# Design review: a nanobody against a Streptomyces flavin reductase

The target was a flavin reductase from Streptomyces. The site combined a stretch of strands, carrying both hydrophobic and charged side chains, with an adjoining helix and nearby loops.

Target sequence: MTVHATAAEPVTASLLRTTARCLPTGVTVVTSGLGPHVHGMTVNSFTTLSLEPPLVSFGVRHDARIRGLVERTGGFVVNVLAAEQTGLARWFANRNRPLGAESFTEVRTEGEPVTGGVRIAGTVGYFVCRAVRFIELGDHMLVVGLVQECGARENVPQLLFVNGELNAAPARPAERPRVEEQ

Starting nanobody (VHH): QVQLVESGGALVQPGGSLRLSCAASGFTDKILNNRWYRQAPGKEREWVAGIFVAEGYTSYEDSVKGRFTISRDDARNTVYLQMNSLKPEDTAVYYCAALAFSRGSRGGVYDYWGQGTQVTVSS

This is the structural model for those sequences.
């Protein structure tokens, strides 16, 4: 029996999206913009690309507001959300949220890098980045950042996105030292 | 040692065109992006256009989109801003900037700026 004896159905956007939900991801809020123009957007496509130089990336639709802000400021912050921050994840995914600084009225922040964006308080970790590449890929842009500063908090459960749901990550054993691969 | 030098600023009538150049010298590593900014009297400096060198990706401030074009000559390590359909509101000192690695004792990626060139759009 060969499946190739029949024409394969085209992959629809719905099928791709549904299938992609099987892959667990972290949840981030990417922020950019300066002062009254600050903007944040929930992103689950964040990934690390390179250790030397230290590169990260995330994907956005061509029409996302964050894209224009990163173009203008040259920088962005990736805020890795904690399990207790489900509300922030939903807020920055809400298309009806206020524009600009008003969307941060109830958001506690820890820093405002000169190149734009904010560090959100209480996160598991953060990456302060300069934008170094914009790559058009179909209906999205891949934004590549060079990490200028980053940090993480120990023993804070991460927020996960899997099967269309937001869930807490299991607590990491505090007694086991990390082993990093080169 | 590294240097960015703008040129091409001039007085021009509304509706006219002008091409600015920004020549880079002394860079030992590849420039990652080039940008143009402008500052009108009494105003904050504002971003105008950018180009990311690897893909040639360009972006523009809304008020100049369709009128200005950023481009780059890799062989001459020079970035250009072609400005068409100029308006009095485009009057400003135009600055070029580059993001590049520094190989000095500090290492890392840094912004470098030119001295600026004056563009005046006046009848």

Every structure and outcome here was computed, and none came from a measurement. Residues are numbered sequentially along each chain, without an antibody numbering scheme.

In the starting design, binder L32 and F52 lay against the strands around target V132, while binder Y57, S59, W47 and E61 met the helix around target E71 and R72. CDR3 covered target P53, L146 and R130, with binder D111 forming a salt bridge to R130. Each subsequent design made one change to the current lead, meaning the best design up to that point.

## The helix and neighboring strands

Changing S to G at position 59, in CDR2, gave a binder predicted to be looser than the starting design. Serine had rested against target E71 on the helix, and glycine hardly reached it. The lost contact may have been responsible, as may the extra backbone flexibility that glycine brings. S59 stayed.

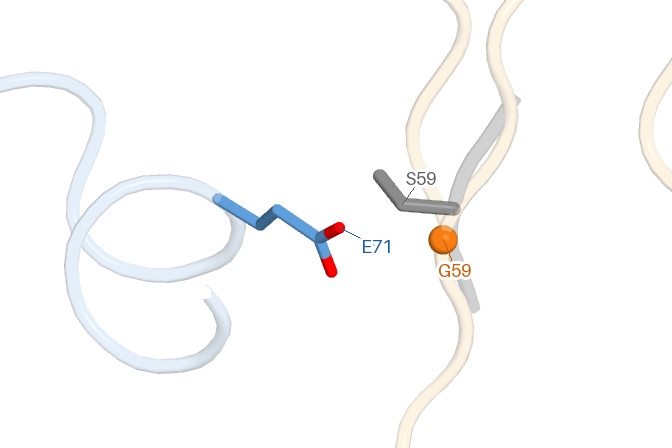
S to G at binder position 59 beside target E71, with the old side chain in gray, the new one in orange and target residues in blue. These views use one predicted model apiece and draw its polar contacts as dashes; the description keeps to bonds found in a majority of the models.

Y to E at position 57, also in CDR2, was predicted to be strongly unfavorable. Tyrosine had hydrogen-bonded to target R67 and E71 and lain against E71, F134 and M141, spanning helix and strands. The glutamate design could not be placed reliably, so its contacts were unknown. Losing the ring and putting a negative charge near target E71 were plausible costs, and Y57 was retained.

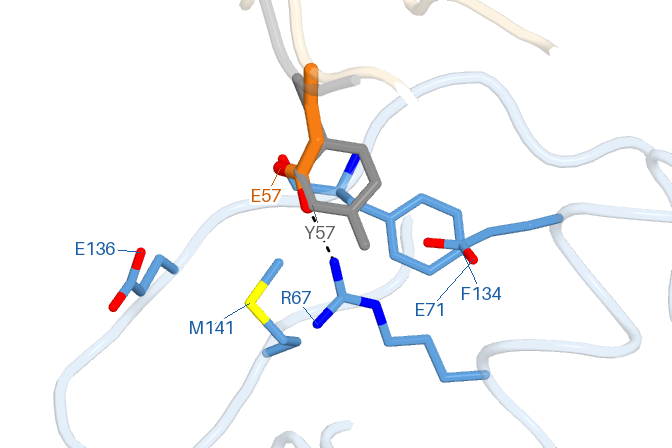
Y to E at binder position 57, with target R67, E71, F134, E136 and M141.

With R to Q at position 35, in CDR1, the current lead was expected to remain much the better binder. The arginine had sat close to target R130, so a neutral residue might have relieved repulsion between like charges. Instead, no dependable binding arrangement emerged. The starting contacts did not explain this result, and R35 stayed.

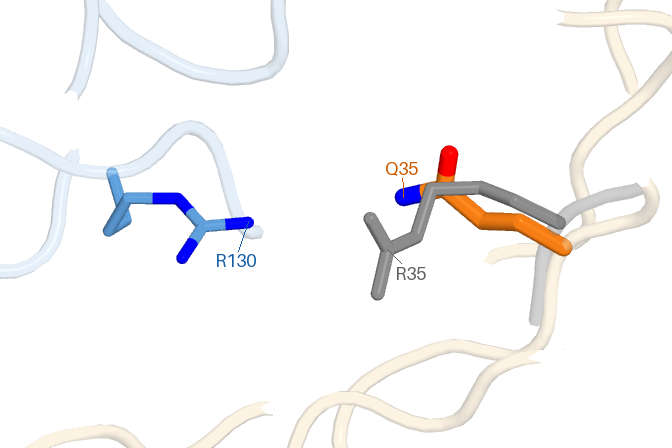
R to Q at binder position 35, with target R130.

## The loop facing CDR3

F to Y at position 101, in CDR3, gave a binder predicted to be tighter than the current lead. Phenylalanine had contacted target P53 and L146. Tyrosine kept those contacts, extended them to E52 and P54, and hydrogen-bonded to E52. Its hydroxyl apparently suited a hydrophobic patch with an acidic rim.

Elsewhere, binder N33 gained a hydrogen bond to the backbone of target A131, binder R103 settled against target E52 in a salt bridge, and binder E55 lost contact with target I135. Y101 was carried forward.

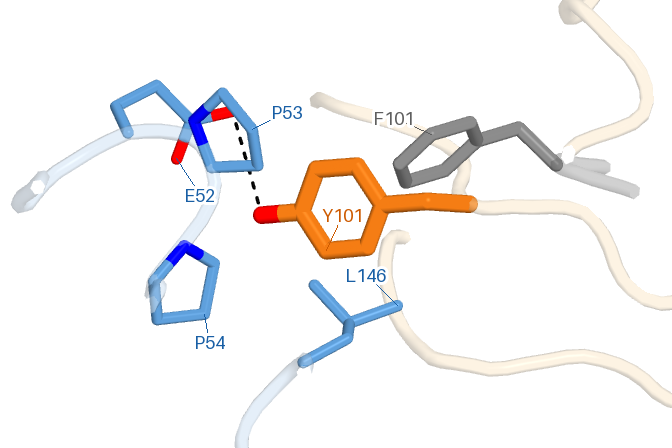
F to Y at binder position 101, with target E52, P53, P54 and L146.

R to P at position 103, in CDR3, had essentially no predicted effect. Proline gave up the arginine's packing and salt bridge with target E52 and only grazed that residue. The charge pair therefore seemed to contribute little, as often happens when water competes for surface charges. The current lead kept R103.

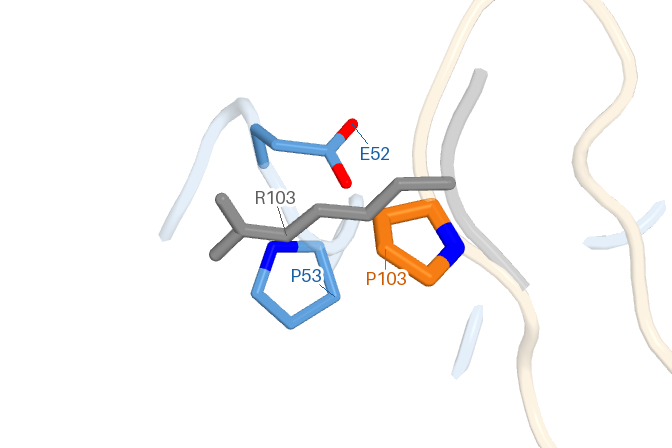
R to P at binder position 103, with target E52 and P53.

## The strands and helix backbone facing CDR1 and CDR2

With E to S at position 55, in CDR2, the current lead was predicted to be outperformed. Serine still lay against target R133, although the glutamate's salt bridge to it was gone. Binder R35 was no longer close to target R130 and now hydrogen-bonded to the backbone of target E71 and R72, while binder Y57 lost its packing against E71.

The benefit may thus have been indirect, with the smaller residue allowing a fit that gave R35 better partners. S55 joined Y101 in the current lead.

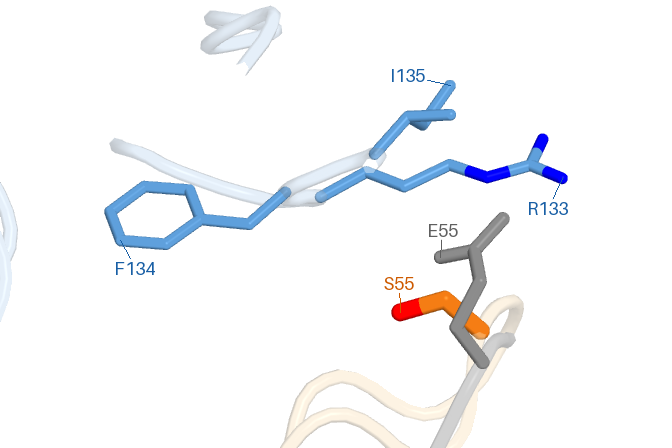
E to S at binder position 55, with target R133, F134 and I135.

A to W at position 54, in CDR2, gave a binder predicted to be far looser than the current lead. Alanine had only brushed target R133, whereas tryptophan pressed against target L55, V132 and R133. However, binder R35 lost its backbone hydrogen bonds and was again near the like charge of target R130. The bulky ring probably gained local contact at the expense of the wider fit. A54 stayed.

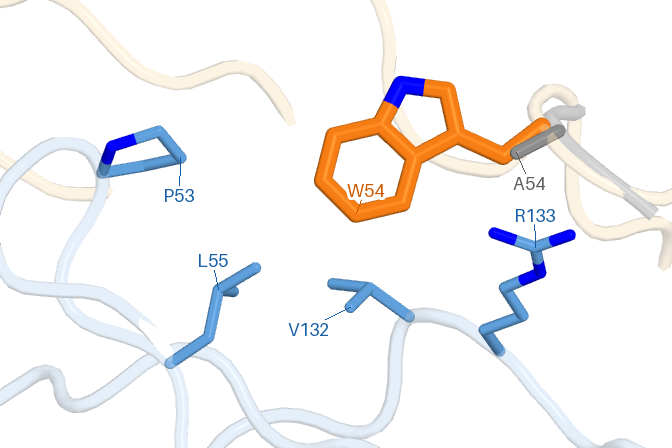
A to W at binder position 54, with target P53, L55, V132 and R133.

R to Y at position 35 was computed to be strongly unfavorable. The hydrogen bonds to the backbone of target E71 and R72 disappeared, leaving only glancing contact with G74 and A131. Binder Y57 regained packing against target E71, and binder F52 lost it against target R133. Arginine's long, flexible side chain can donate hydrogen bonds to several carbonyls at once, a role that the rigid tyrosine apparently could not fill. R35 was retained.

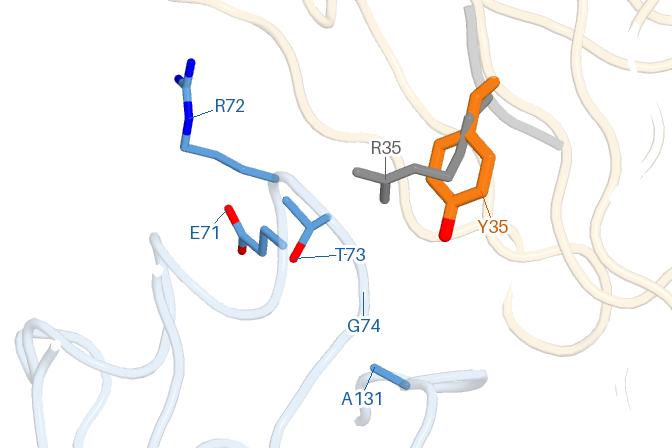
R to Y at binder position 35, with target E71, R72, T73, G74 and A131.

With N to V at position 33, in CDR1, the new design was expected to outperform the current lead. Asparagine's hydrogen bond to the backbone of target A131 gave way to hydrophobic contact with target V132. A compact nonpolar side chain probably suited this strand surface, where a polar amide has to shed water to make its bond. V33 was carried forward with S55 and Y101.

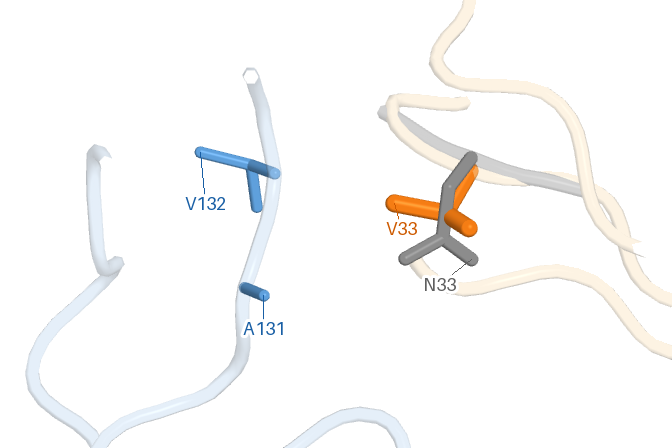
N to V at binder position 33, with target A131 and V132.

## The acidic loop rim and adjoining strands

Y to L at position 101 gave a binder predicted to be far looser than the current lead. Leucine still met target P53 but lost the hydrogen bond to E52 and the packing against E52, P54 and L146. Binder R103 also came away from E52. New contacts from binder S55, against target R133 and through a hydrogen bond to the F134 backbone, did not compensate. Leucine seemed too short to span the patch, and Y101 stayed.

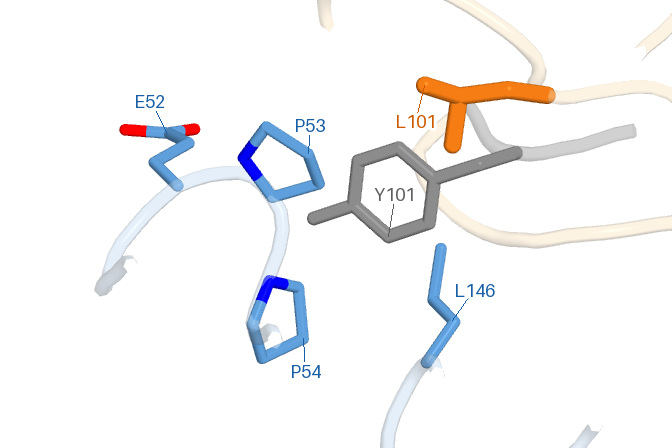
Y to L at binder position 101, with target E52, P53, P54 and L146.

Y to R at position 101 was predicted to be strongly unfavorable. Arginine formed a salt bridge with target E52 and reached P53 and L146, but it no longer lay against E52 or P54. Again binder R103 lost its packing against E52, and binder S55 gained a hydrogen bond to the backbone of target F134. Complementary charge appeared to be a poor substitute for an aromatic ring, whose flat face fits well against prolines. Y101 was retained.

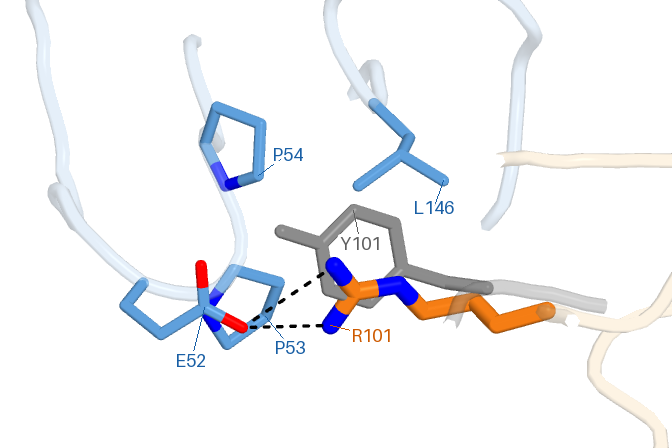
Y to R at binder position 101, with target E52, P53, P54 and L146.

With R to S at position 103, the current lead was expected to be matched as a binder. By this stage the arginine simply rested against target E52, without a salt bridge, and serine scarcely reached that residue. As with proline, the contact appeared dispensable. The change was not adopted.

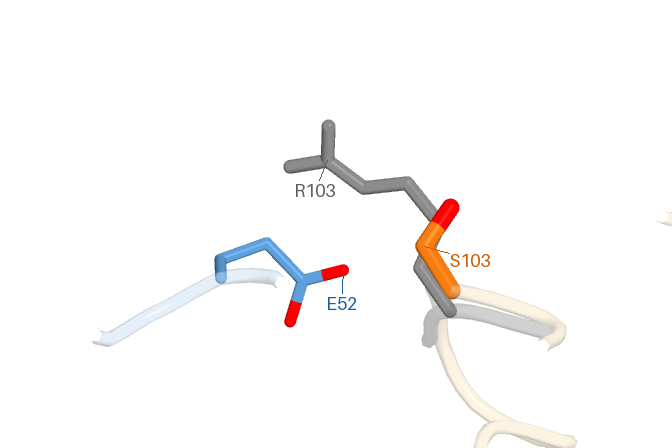
R to S at binder position 103, with target E52.

L to A at position 99, in CDR3, gave a binder predicted to be looser than the current lead. Leucine had lain against target R130, and alanine left little of that contact. Binder V109 picked up contact with R130 without making good the loss. The hydrocarbon stem of an arginine offers a packing surface, which leucine probably covered better. L99 stayed.

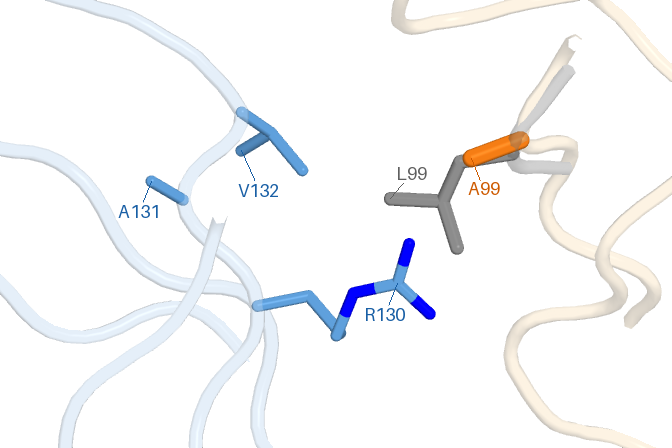
L to A at binder position 99, with target R130, A131 and V132.

V to W at position 33 was computed to be strongly unfavorable. Tryptophan restored the hydrogen bond to the backbone of target A131 but gave up the packing against V132, while binder R35 gained a hydrogen bond to the backbone of target T73. Both asparagine and tryptophan had now bonded to A131 and fared worse than valine, suggesting that a snug fit against V132 mattered more. Tryptophan's bulk may have added to the cost. V33 was retained.

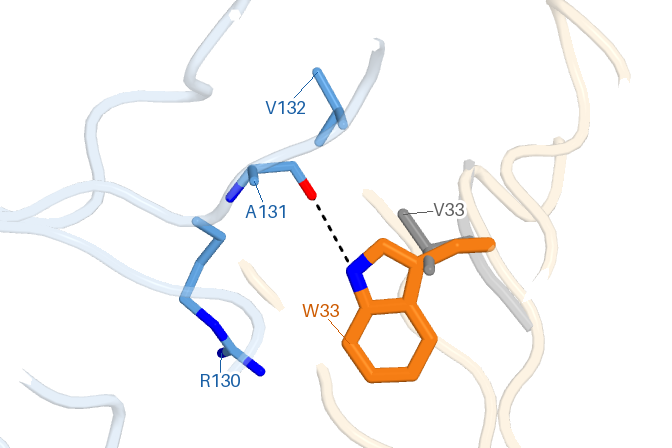
V to W at binder position 33, with target R130, A131 and V132.

With R to N at position 103, the new design was predicted to bind about as well as the current lead. Asparagine made only marginal contact with target E52, where arginine had rested against it. Similar results for proline, serine and asparagine pointed to a tolerant position. R103 remained in place.

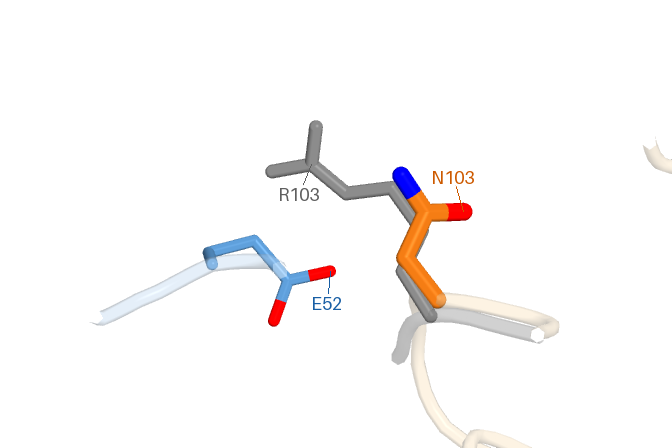
R to N at binder position 103, with target E52.

## The polar contacts of the helix

R to Q at position 35, now made in a lead containing V33, S55 and Y101, gave a binder predicted to be far looser. This time the change removed an arginine that hydrogen-bonded to the backbone of target E71 and R72. Once again the glutamine design could not be placed with confidence. Losing those bonds may have contributed, but the same change had been costly before they formed, so R35 probably also had a role that the contacts did not reveal. It was kept.

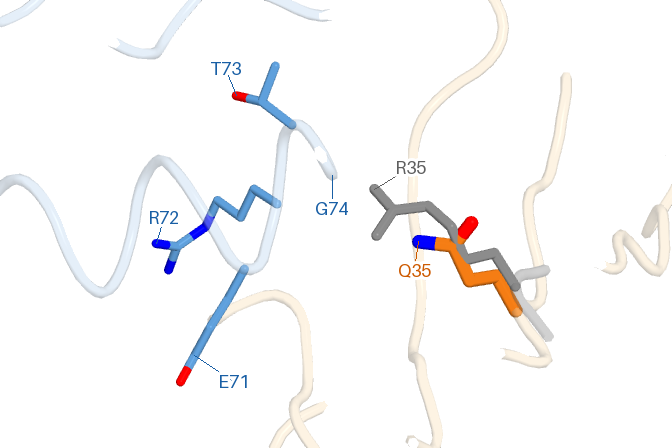
R to Q at binder position 35, with target E71, R72, T73 and G74.

Y to K at position 57 was predicted to be strongly unfavorable. Lysine formed a salt bridge with target E136 but lost the tyrosine's hydrogen bonds to target R67 and E71 and its contact with F134. Since both a negative and a positive replacement had fared badly, the position seemed to depend on tyrosine's combination of ring and hydroxyl. Y57 stayed.

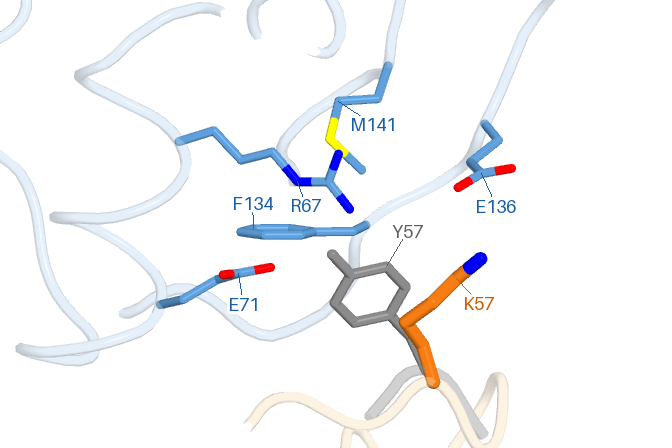
Y to K at binder position 57, with target R67, E71, F134, E136 and M141.

## The interface as a whole

The best design carried three changes: N to V at position 33, E to S at position 55 and F to Y at position 101. It was predicted to be a far better binder than the starting nanobody, and its interface was modelled with confidence.

Final nanobody: QVQLVESGGALVQPGGSLRLSCAASGFTDKILVNRWYRQAPGKEREWVAGIFVASGYTSYEDSVKGRFTISRDDARNTVYLQMNSLKPEDTAVYYCAALAYSRGSRGGVYDYWGQGTQVTVSS

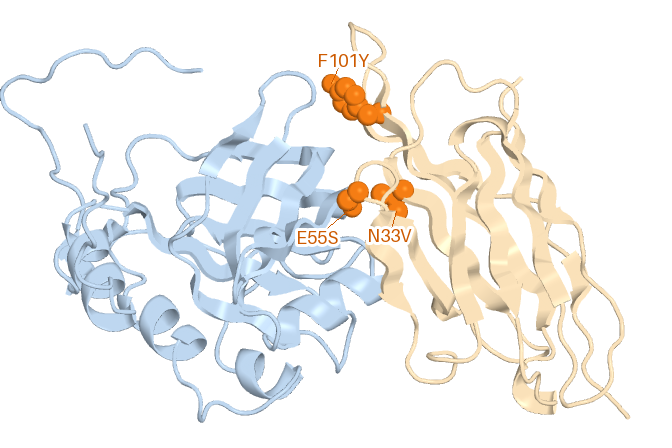
The whole final complex, with the target in pale blue, the binder in pale orange and the side chains that differ from the start as orange spheres.

The predictions favored a binder built around tyrosines at positions 57 and 101 and arginine at position 35. Each tyrosine combined packing with hydrogen bonding: Y57 linked target F134 to R67 and E71, and Y101 covered target P53, P54 and L146 while bonding to E52. Binder R35 engaged the helix backbone, and neither glutamine nor tyrosine could replace it.

Around these residues, the predictions favored a compact hydrophobic side chain at binder position 33 against target V132, leucine over alanine at 99 against target R130, small residues at 54 and 55, and serine over glycine at 59. Position 103 tolerated every replacement tried. Binder L32, W47, F52, E61, V109 and D111 also contacted the target but were never varied, so their importance remained untested.

The predictions argued against tryptophan at positions 33 and 54, and against trading either tyrosine for a charged side chain or Y101 for leucine. Salt bridges were a poor guide at the positions tested: those gained at 57 and 101 came with large predicted losses, while the one given up at 55 came with a gain. Overall, the modelled site favored aromatic rings that also hydrogen-bonded, well-fitted hydrophobic contacts on the strands, and a CDR2 that left R35 within reach of the helix.